# Residue swaps in a minibinder against a Rothia Panacea domain-containing protein

The target was a Panacea domain-containing protein from Rothia, or possibly one domain of it: MSYPAFAVANTLIERSKMTGKPLTPLKLQKVMYFLTSEYAKETGGENLMLDNFQAWAYGPVVPAIYQEFKPFRANPITDYATDSQGYILKVTVAENPAFERTLNRVWDATVGKTPSQLVTISHAEGSAWSQTWNDEAGEGDPIPFEAIKNDSTYKKYLGL

The starting design was a minibinder of 64 residues: MISPEELLEEAEEFLKEVKKKFPPDIEVTKDVDGKIKLVPRMENGKYVVRAVDEDGNEAILIEE

Structure prediction before any mutation:
Amino acid sequence: MSYPAFAVANTLIERSKMTGKPLTPLKLQKVMYFLTSEYAKETGGENLMLDNFQAWAYGPVVPAIYQEFKPFRANPITDYATDSQGYILKVTVAENPAFERTLNRVWDATVGKTPSQLVTISHAEGSAWSQTWNDEAGEGDPIPFEAIKNDSTYKKYLGL
Amino acid sequence: MISPEELLEEAEEFLKEVKKKFPPDIEVTKDVDGKIKLVPRMENGKYVVRAVDEDGNEAILIEE
Repeated sequence: MSYPAFAVANTLIERSKMTGKPLTPLKLQKVMYFLTSEYAKETGGENLMLDNFQAWAYGPVVPAIYQEFKPFRANPITDYATDSQGYILKVTVAENPAFERTLNRVWDATVGKTPSQLVTISHAEGSAWSQTWNDEAGEGDPIPFEAIKNDSTYKKYLGL
Repeated sequence: MISPEELLEEAEEFLKEVKKKFPPDIEVTKDVDGKIKLVPRMENGKYVVRAVDEDGNEAILIEE
């Protein structure tokens, strides 16, 4: 099942609050990317989110998530996103064991990395971002989900 | 200024909406008057609706 990007983001923010490990807007975007790619692999091809990633200068970005959290700049996110009805959405992870397993693995793999390190990892040669960015020619273009599903370039750097 | 009776009624109405609009693996939180949040959540095959105050204190309003 595909979730609204805000539900996925808020689930990560909840983990950040519960563990005391900060998420900045840039780090959130990269963790959401690796989570999407790993979830697709764990599930045999399911797309985690309804929203698409785009190829930006600092790696894969979901634009709606960028707009929501940009007021935090480079500081830790301390508030949940709200939807157009003012609701806070989260994934009930116990109701999706594949998401829960993937979330735990990706969180553990990324929690100790800086935003800059995660950006560098997302830029790896052959990555979905690199294929779309195409030496700036594809700046702002949607990253095809199939490329995200097939991207294994980050695994050796994250221990996944 | 919401009374206990009004809060319970709002929780019952919100739970009906959540059951209609959202799958059980999405948790939906509604802010009531800026002071209380209503949090229906699927737990062990049944919905439980909690109220959470400004300090993070929780109370169960509905348990199916």

All structures and effects described here were computed, and none was measured in the laboratory.

Round 1. The swap P24N, in the loop before the binder's first strand, left predicted affinity about the same. Proline had only grazed target T92 and E95, whereas asparagine lay against E95 and hydrogen bonded to it. The added bond brought no evident benefit, and the starting design remained the incumbent.

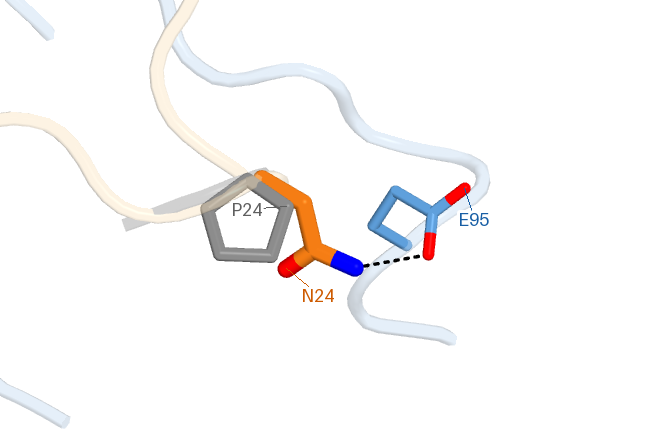
P24N beside target E95, with the old side chain in gray, the new one in orange and the target's residues in blue. Each close-up shows one of several predicted models, with close polar atoms joined by dashes; some don't hold up in repeat predictions, and the text doesn't count them.

Round 2. The loop swaps P24L and D25K together made a far poorer predicted binder. Binder D25 had hydrogen bonded to target Y3 and rested against Y3 and E95. Lysine gave these up for contact with target M1, although both new residues had backbone bonds to target T92. Leaving Y3 may have been costly, but the leucine's share could not be separated.

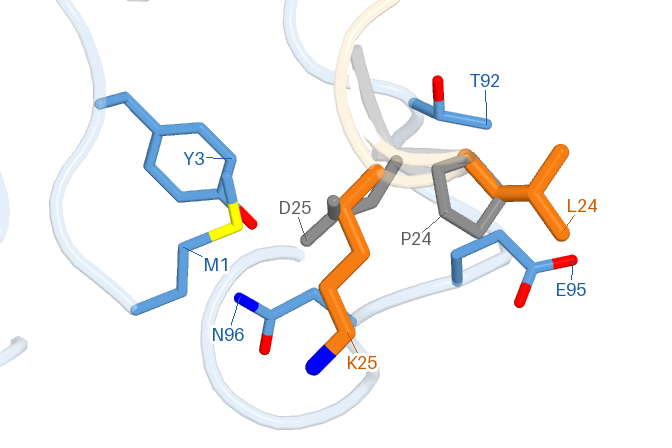
P24L and D25K with target M1, Y3, T92, E95 and N96.

Round 3. With D25Q alone, predicted affinity increased. Glutamine lost the hydrogen bond to target Y3 but stayed against its ring and also reached target M1. Binder positions 24, 25 and 27 gained backbone hydrogen bonds to target T92, and binder M42 met target E95. The longer, neutral side chain perhaps let this version of the loop settle more closely. This design became the incumbent.

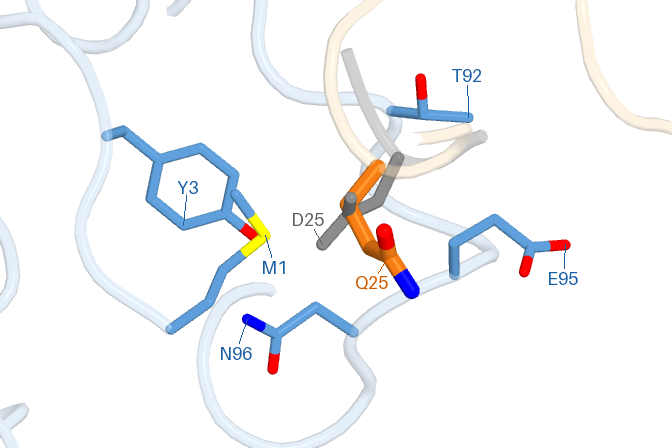
D25Q with target M1, Y3, T92, E95 and N96.

Round 4. Combining P24A in the loop with V28M in the first strand caused a large predicted loss. The variant could not be placed reliably on the target, so its contacts were unknown. Binder V28 had nestled against target Y87 and L89. Branched valine suits a strand, and a long, flexible methionine may have fitted badly there, though losing the proline could also have mattered.

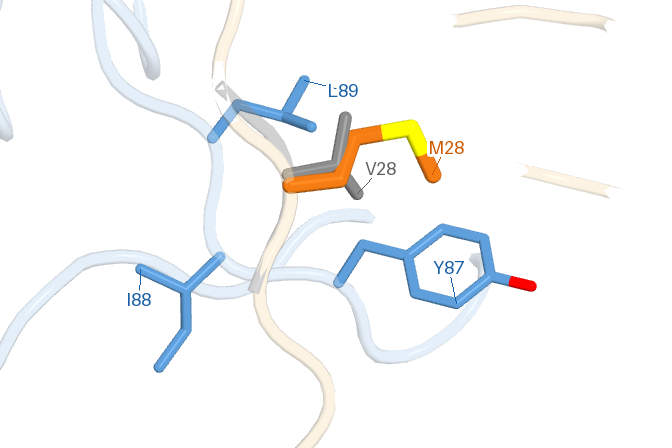
V28M with target Y87, I88 and L89.

Round 5. P24N, now made beside Q25, was computed to be strongly unfavorable. The backbone bond from position 24 to target T92 disappeared, and asparagine merely brushed T92 and E95. Binder E17, I26 and M42 also lost their packing against target Y87, P4 and E95, respectively. Since the same swap had been harmless beside D25, its effect seemed to depend on its neighbor.

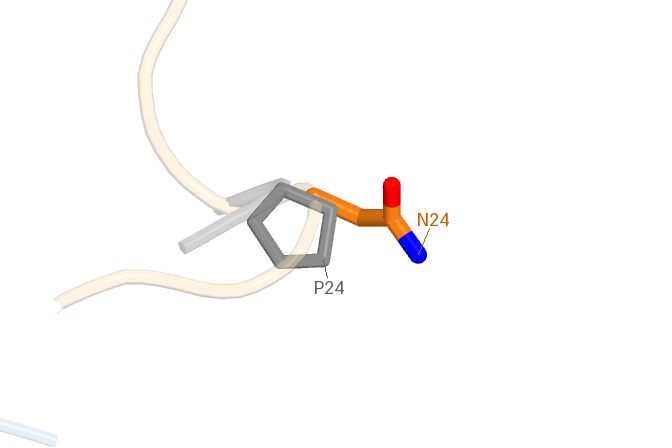
P24N, with no target residue near enough to be drawn.

Round 6. Predicted affinity decreased with I62V, in the binder's fourth strand. Neither side chain had lasting contact with the target, yet binder E17 stopped packing against target Y87, and binder M42 left target E95. Trimming the side chain may have shifted the binder's own fold, but the contacts offered no direct explanation.

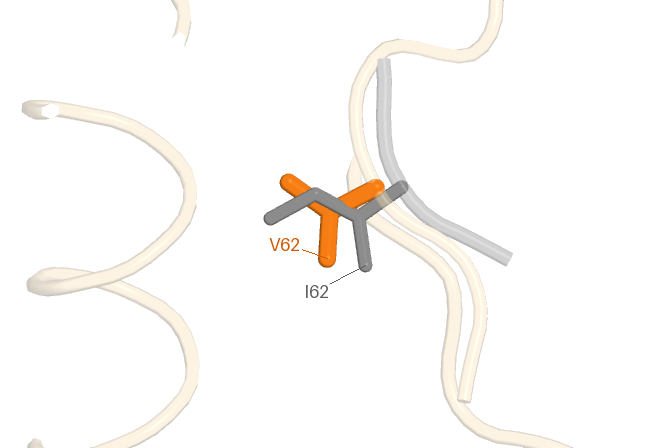
I62V, with the old binder laid onto the new pose and no target residue nearby.

Round 7. F22V in the loop and E27L in the first strand gave a much poorer predicted binder, for which no dependable bound arrangement emerged. In the incumbent, F22 had touched target L89, while E27 had paired backbones with target K90, lain against it and bonded to target T92. Shrinking the aromatic side chain and removing an acid beside a lysine were both plausible causes.

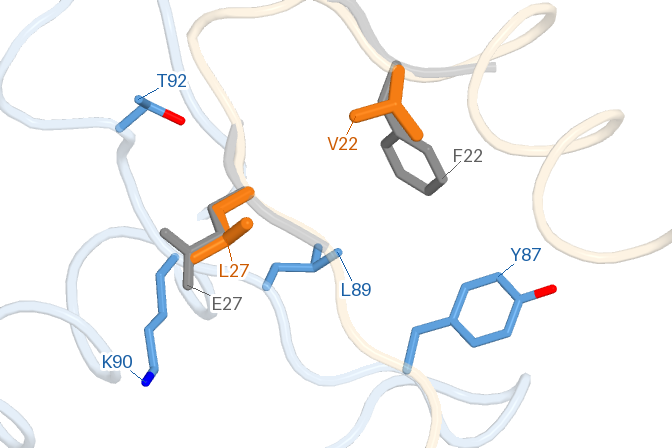
F22V and E27L with target Y87, L89, K90 and T92.

Round 8. V39T and P40A, both in the binder's second strand, were computed to be favorable. Neither position had steady contact with the target before or after. Binder P24 actually lost its backbone bond to target T92, and binder I26 parted from target P4, so the contacts did not explain the gain. Threonine suits strands, and alanine restores the backbone NH that proline lacks, so the pair may have improved the binder's sheet. Both swaps passed into the new incumbent.

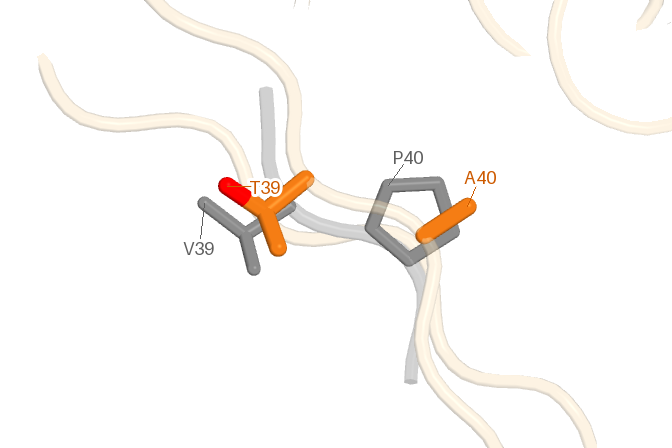
V39T and P40A, with no target residue close enough to be drawn.

Round 9. K21F in the first helix, together with I26E in the first strand, decreased predicted affinity sharply. Binder K21 had hydrogen bonded to target Q85, but phenylalanine found no steady partner, and binder E17 lost its bond to Q85 as well. At position 26, glutamate kept target Y3 and reached P4 but abandoned L89. A charge probably suited this largely hydrophobic surface poorly, although either swap could have driven the loss.

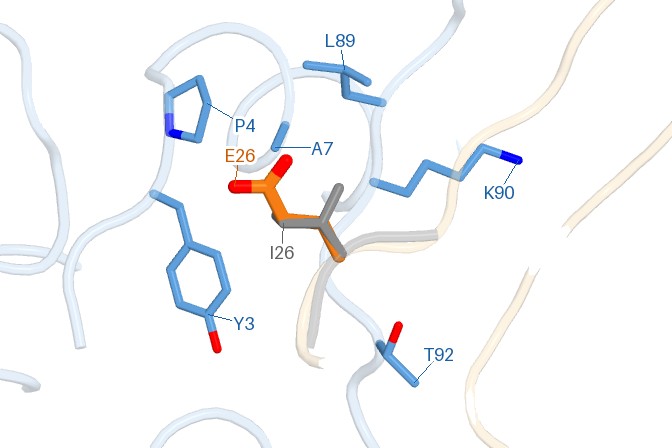
I26E with target Y3, P4, A7, L89, K90 and T92.

Round 10. P24T in the loop and R41I in the second strand were computed to be roughly neutral, and the incumbent stayed. Threonine, like proline, only skimmed the target, and isoleucine leaned on target T92 as arginine had. This suggested that the contact from position 41 did not require a positive charge.

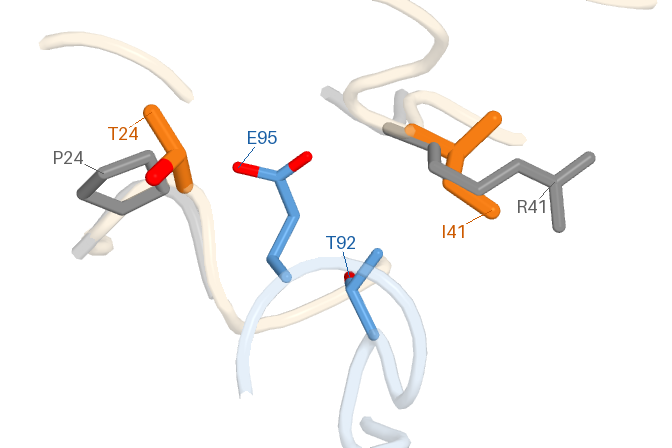
P24T and R41I with target T92 and E95.

Round 11. The loop swap F22L produced a predicted loss. The binder's phenylalanine had spanned target Y87 and L89, whereas leucine scarcely reached L89, and binder Q25 also slipped off target E95. Hydrophobic character alone was apparently insufficient here, and the ring's size and flat shape probably mattered.

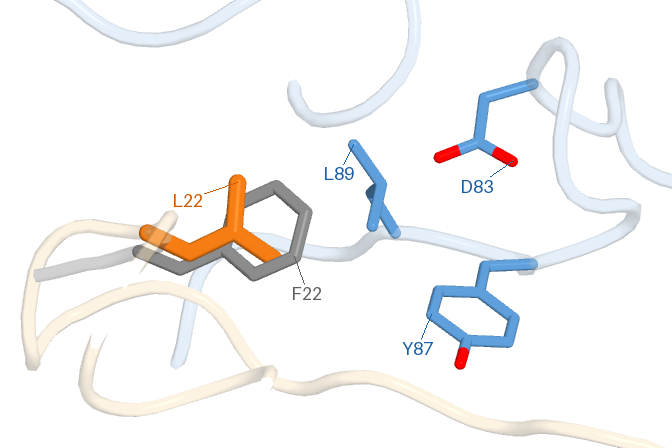
F22L with target D83, Y87 and L89.

Round 12. Making P24N and Q25D together increased predicted affinity, and the variant became the incumbent. Aspartate gave up target M1 but recovered the hydrogen bond to target Y3, while keeping its packing against Y3 and E95 and its backbone pairing with T92. Asparagine touched target E95 only lightly. Binder E27 came near the like charge of target E14, which did not prevent the gain. The same N24 and D25 pair had offered no advantage in round 1, so its value seemed to depend on T39 and A40 in the binder.

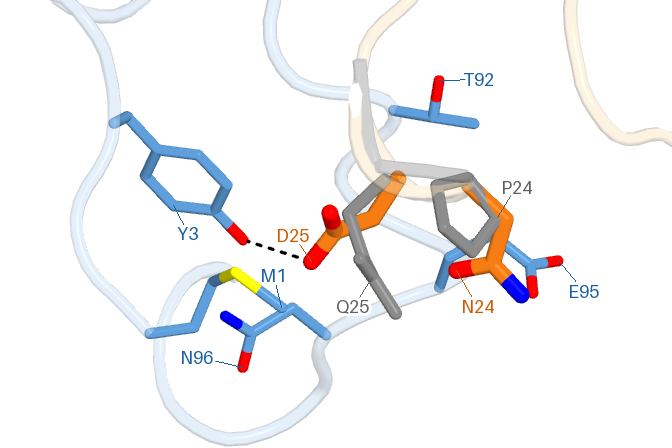
P24N and Q25D with target M1, Y3, T92, E95 and N96.

Round 13. The loop swaps F22H and D25N brought a large predicted loss. Histidine hydrogen bonded to target D83 and stayed on L89 but no longer covered Y87. Asparagine bonded to the backbone of target S2, giving up the hydrogen bond to Y3, the contact with E95 and the backbone pairing with T92. Binder P23 and I26 also lost target M1 and V91, respectively. The new polar bonds apparently could not make up for a displaced loop.

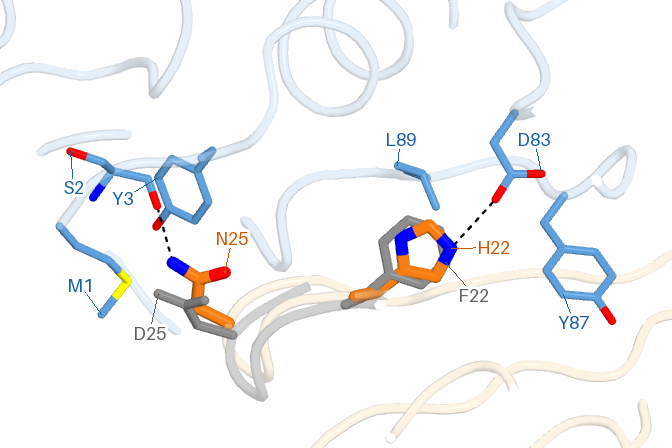
F22H and D25N with target M1, S2, Y3, D83, Y87 and L89, the old binder laid onto the new pose.

Round 14. D25E in the loop with K30Q in the first strand made a poorer predicted binder. Glutamate kept the charge and still lay against target Y3 and E95, but it lacked the hydrogen bond to Y3. Glutamine rested on target Y87 as lysine had. Bonds from binder E17 to target Q85 and from binder E27 to target T92 also vanished. The longer acid may have had the less suitable reach, though K30Q could have contributed.

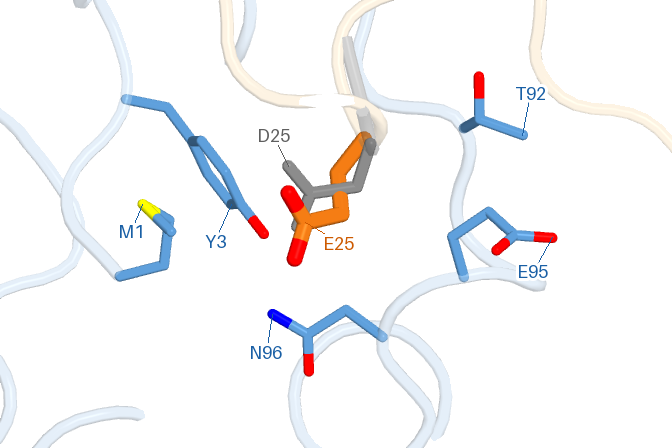
D25E with target M1, Y3, T92, E95 and N96.

Round 15. E17F in the first helix and M42N in the second strand were computed to be unfavorable. Phenylalanine still lay against target Y87 but could not replace glutamate's hydrogen bonds to Q85 and Y87. The shorter asparagine made only glancing contact with target E95, where methionine had packed. Binder F22 also left target Y87, and binder E27 lost its bond to target T92. With contacts weakened at both sites, neither swap could be singled out.

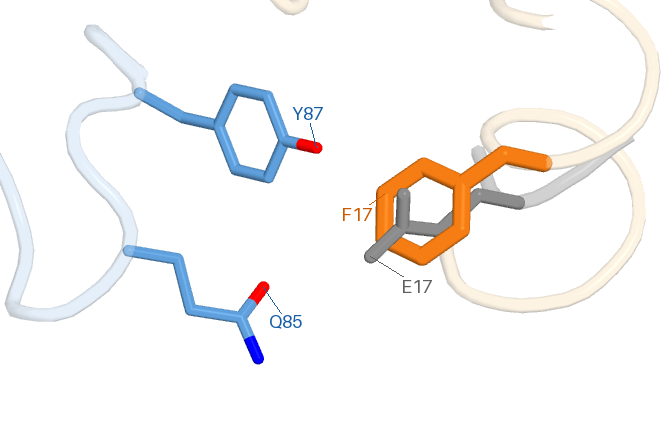
E17F with target Q85 and Y87.

Round 16. M1G at the binder's N terminus and E17D in its first helix left predicted affinity essentially unchanged, so the incumbent was kept. Binder position 1 had no steady target contact in either form. Aspartate retained the hydrogen bond to target Y87 while losing the packing against it and the bond to Q85. Set beside round 15, this hinted that the bond to Y87 was the most useful of the three.

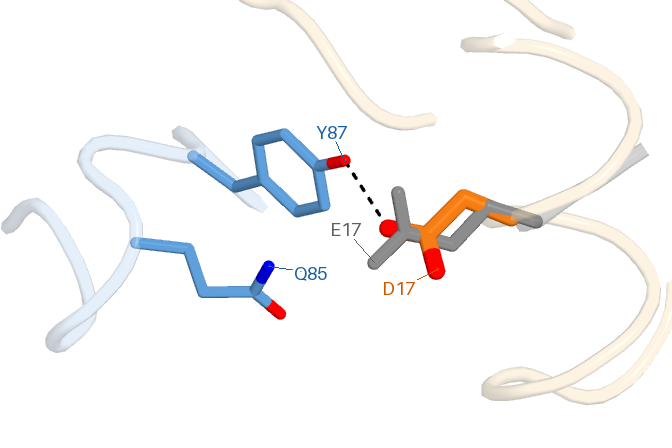
E17D with target Q85 and Y87.

Round 17. With F14V, in the first helix, predicted affinity decreased greatly. The binder's phenylalanine had pressed against target Y87, which valine hardly reached. Binder E17 lost its hydrogen bonds to target Q85 and Y87, and binder K21 lost its bond to Q85. New packing by binder K21, P23 and I26 did not compensate. The large ring probably both covered Y87 and held the helix in position for its polar contacts.

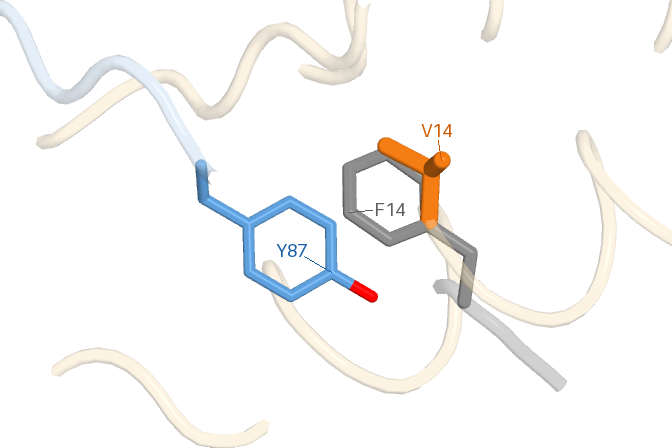
F14V with target Y87.

The best design overall was the incumbent from round 12. It differed from the start by P24N, V39T and P40A, with position 25 back at aspartate, and was a far better predicted binder with a confidently modelled interface.

Its sequence was: MISPEELLEEAEEFLKEVKKKFPNDIEVTKDVDGKIKLTARMENGKYVVRAVDEDGNEAILIEE

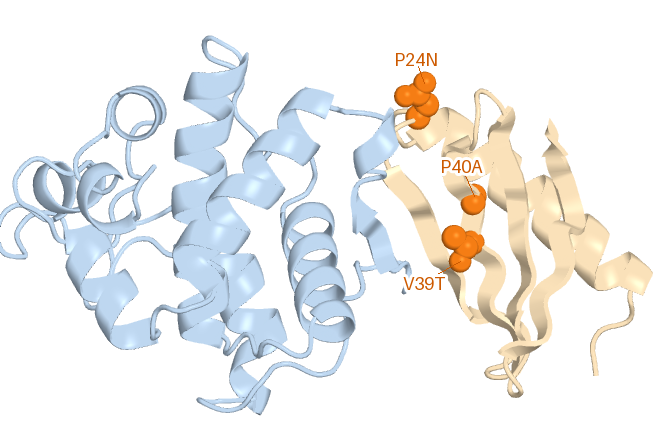
The final complex, with the target in pale blue, the binder in pale orange and the side chains that differ from the start as orange spheres.

The predictions favored a binder that paired its backbone with the target's strand and adjoining loop, joining binder D25, E27 and T29 to target T92, K90 and I88. Beside this pairing, binder F14, F22, I26 and V28 covered the surface around target Y87 and L89. Single swaps supported large aromatic side chains at positions 14 and 22. Branched hydrophobic residues at 26 and 28, and glutamate at 27, also appeared preferable, though that evidence came only from paired swaps.

Around this patch, the models favored an acid at binder position 17 that could bond to target Y87, and possibly a hydrogen bond donor at 21 for target Q85. Binder position 25 did best against target Y3, as glutamine beside P24 or as aspartate beside N24, so those neighbors were best chosen together. The binder's T39 and A40 helped as a pair without steady contact with the target. The predictions argued against shrinking the aromatic residues, placing a charge at 26, disturbing the backbone pairing, or assuming that a residue away from the interface, such as binder I62, could be trimmed without cost.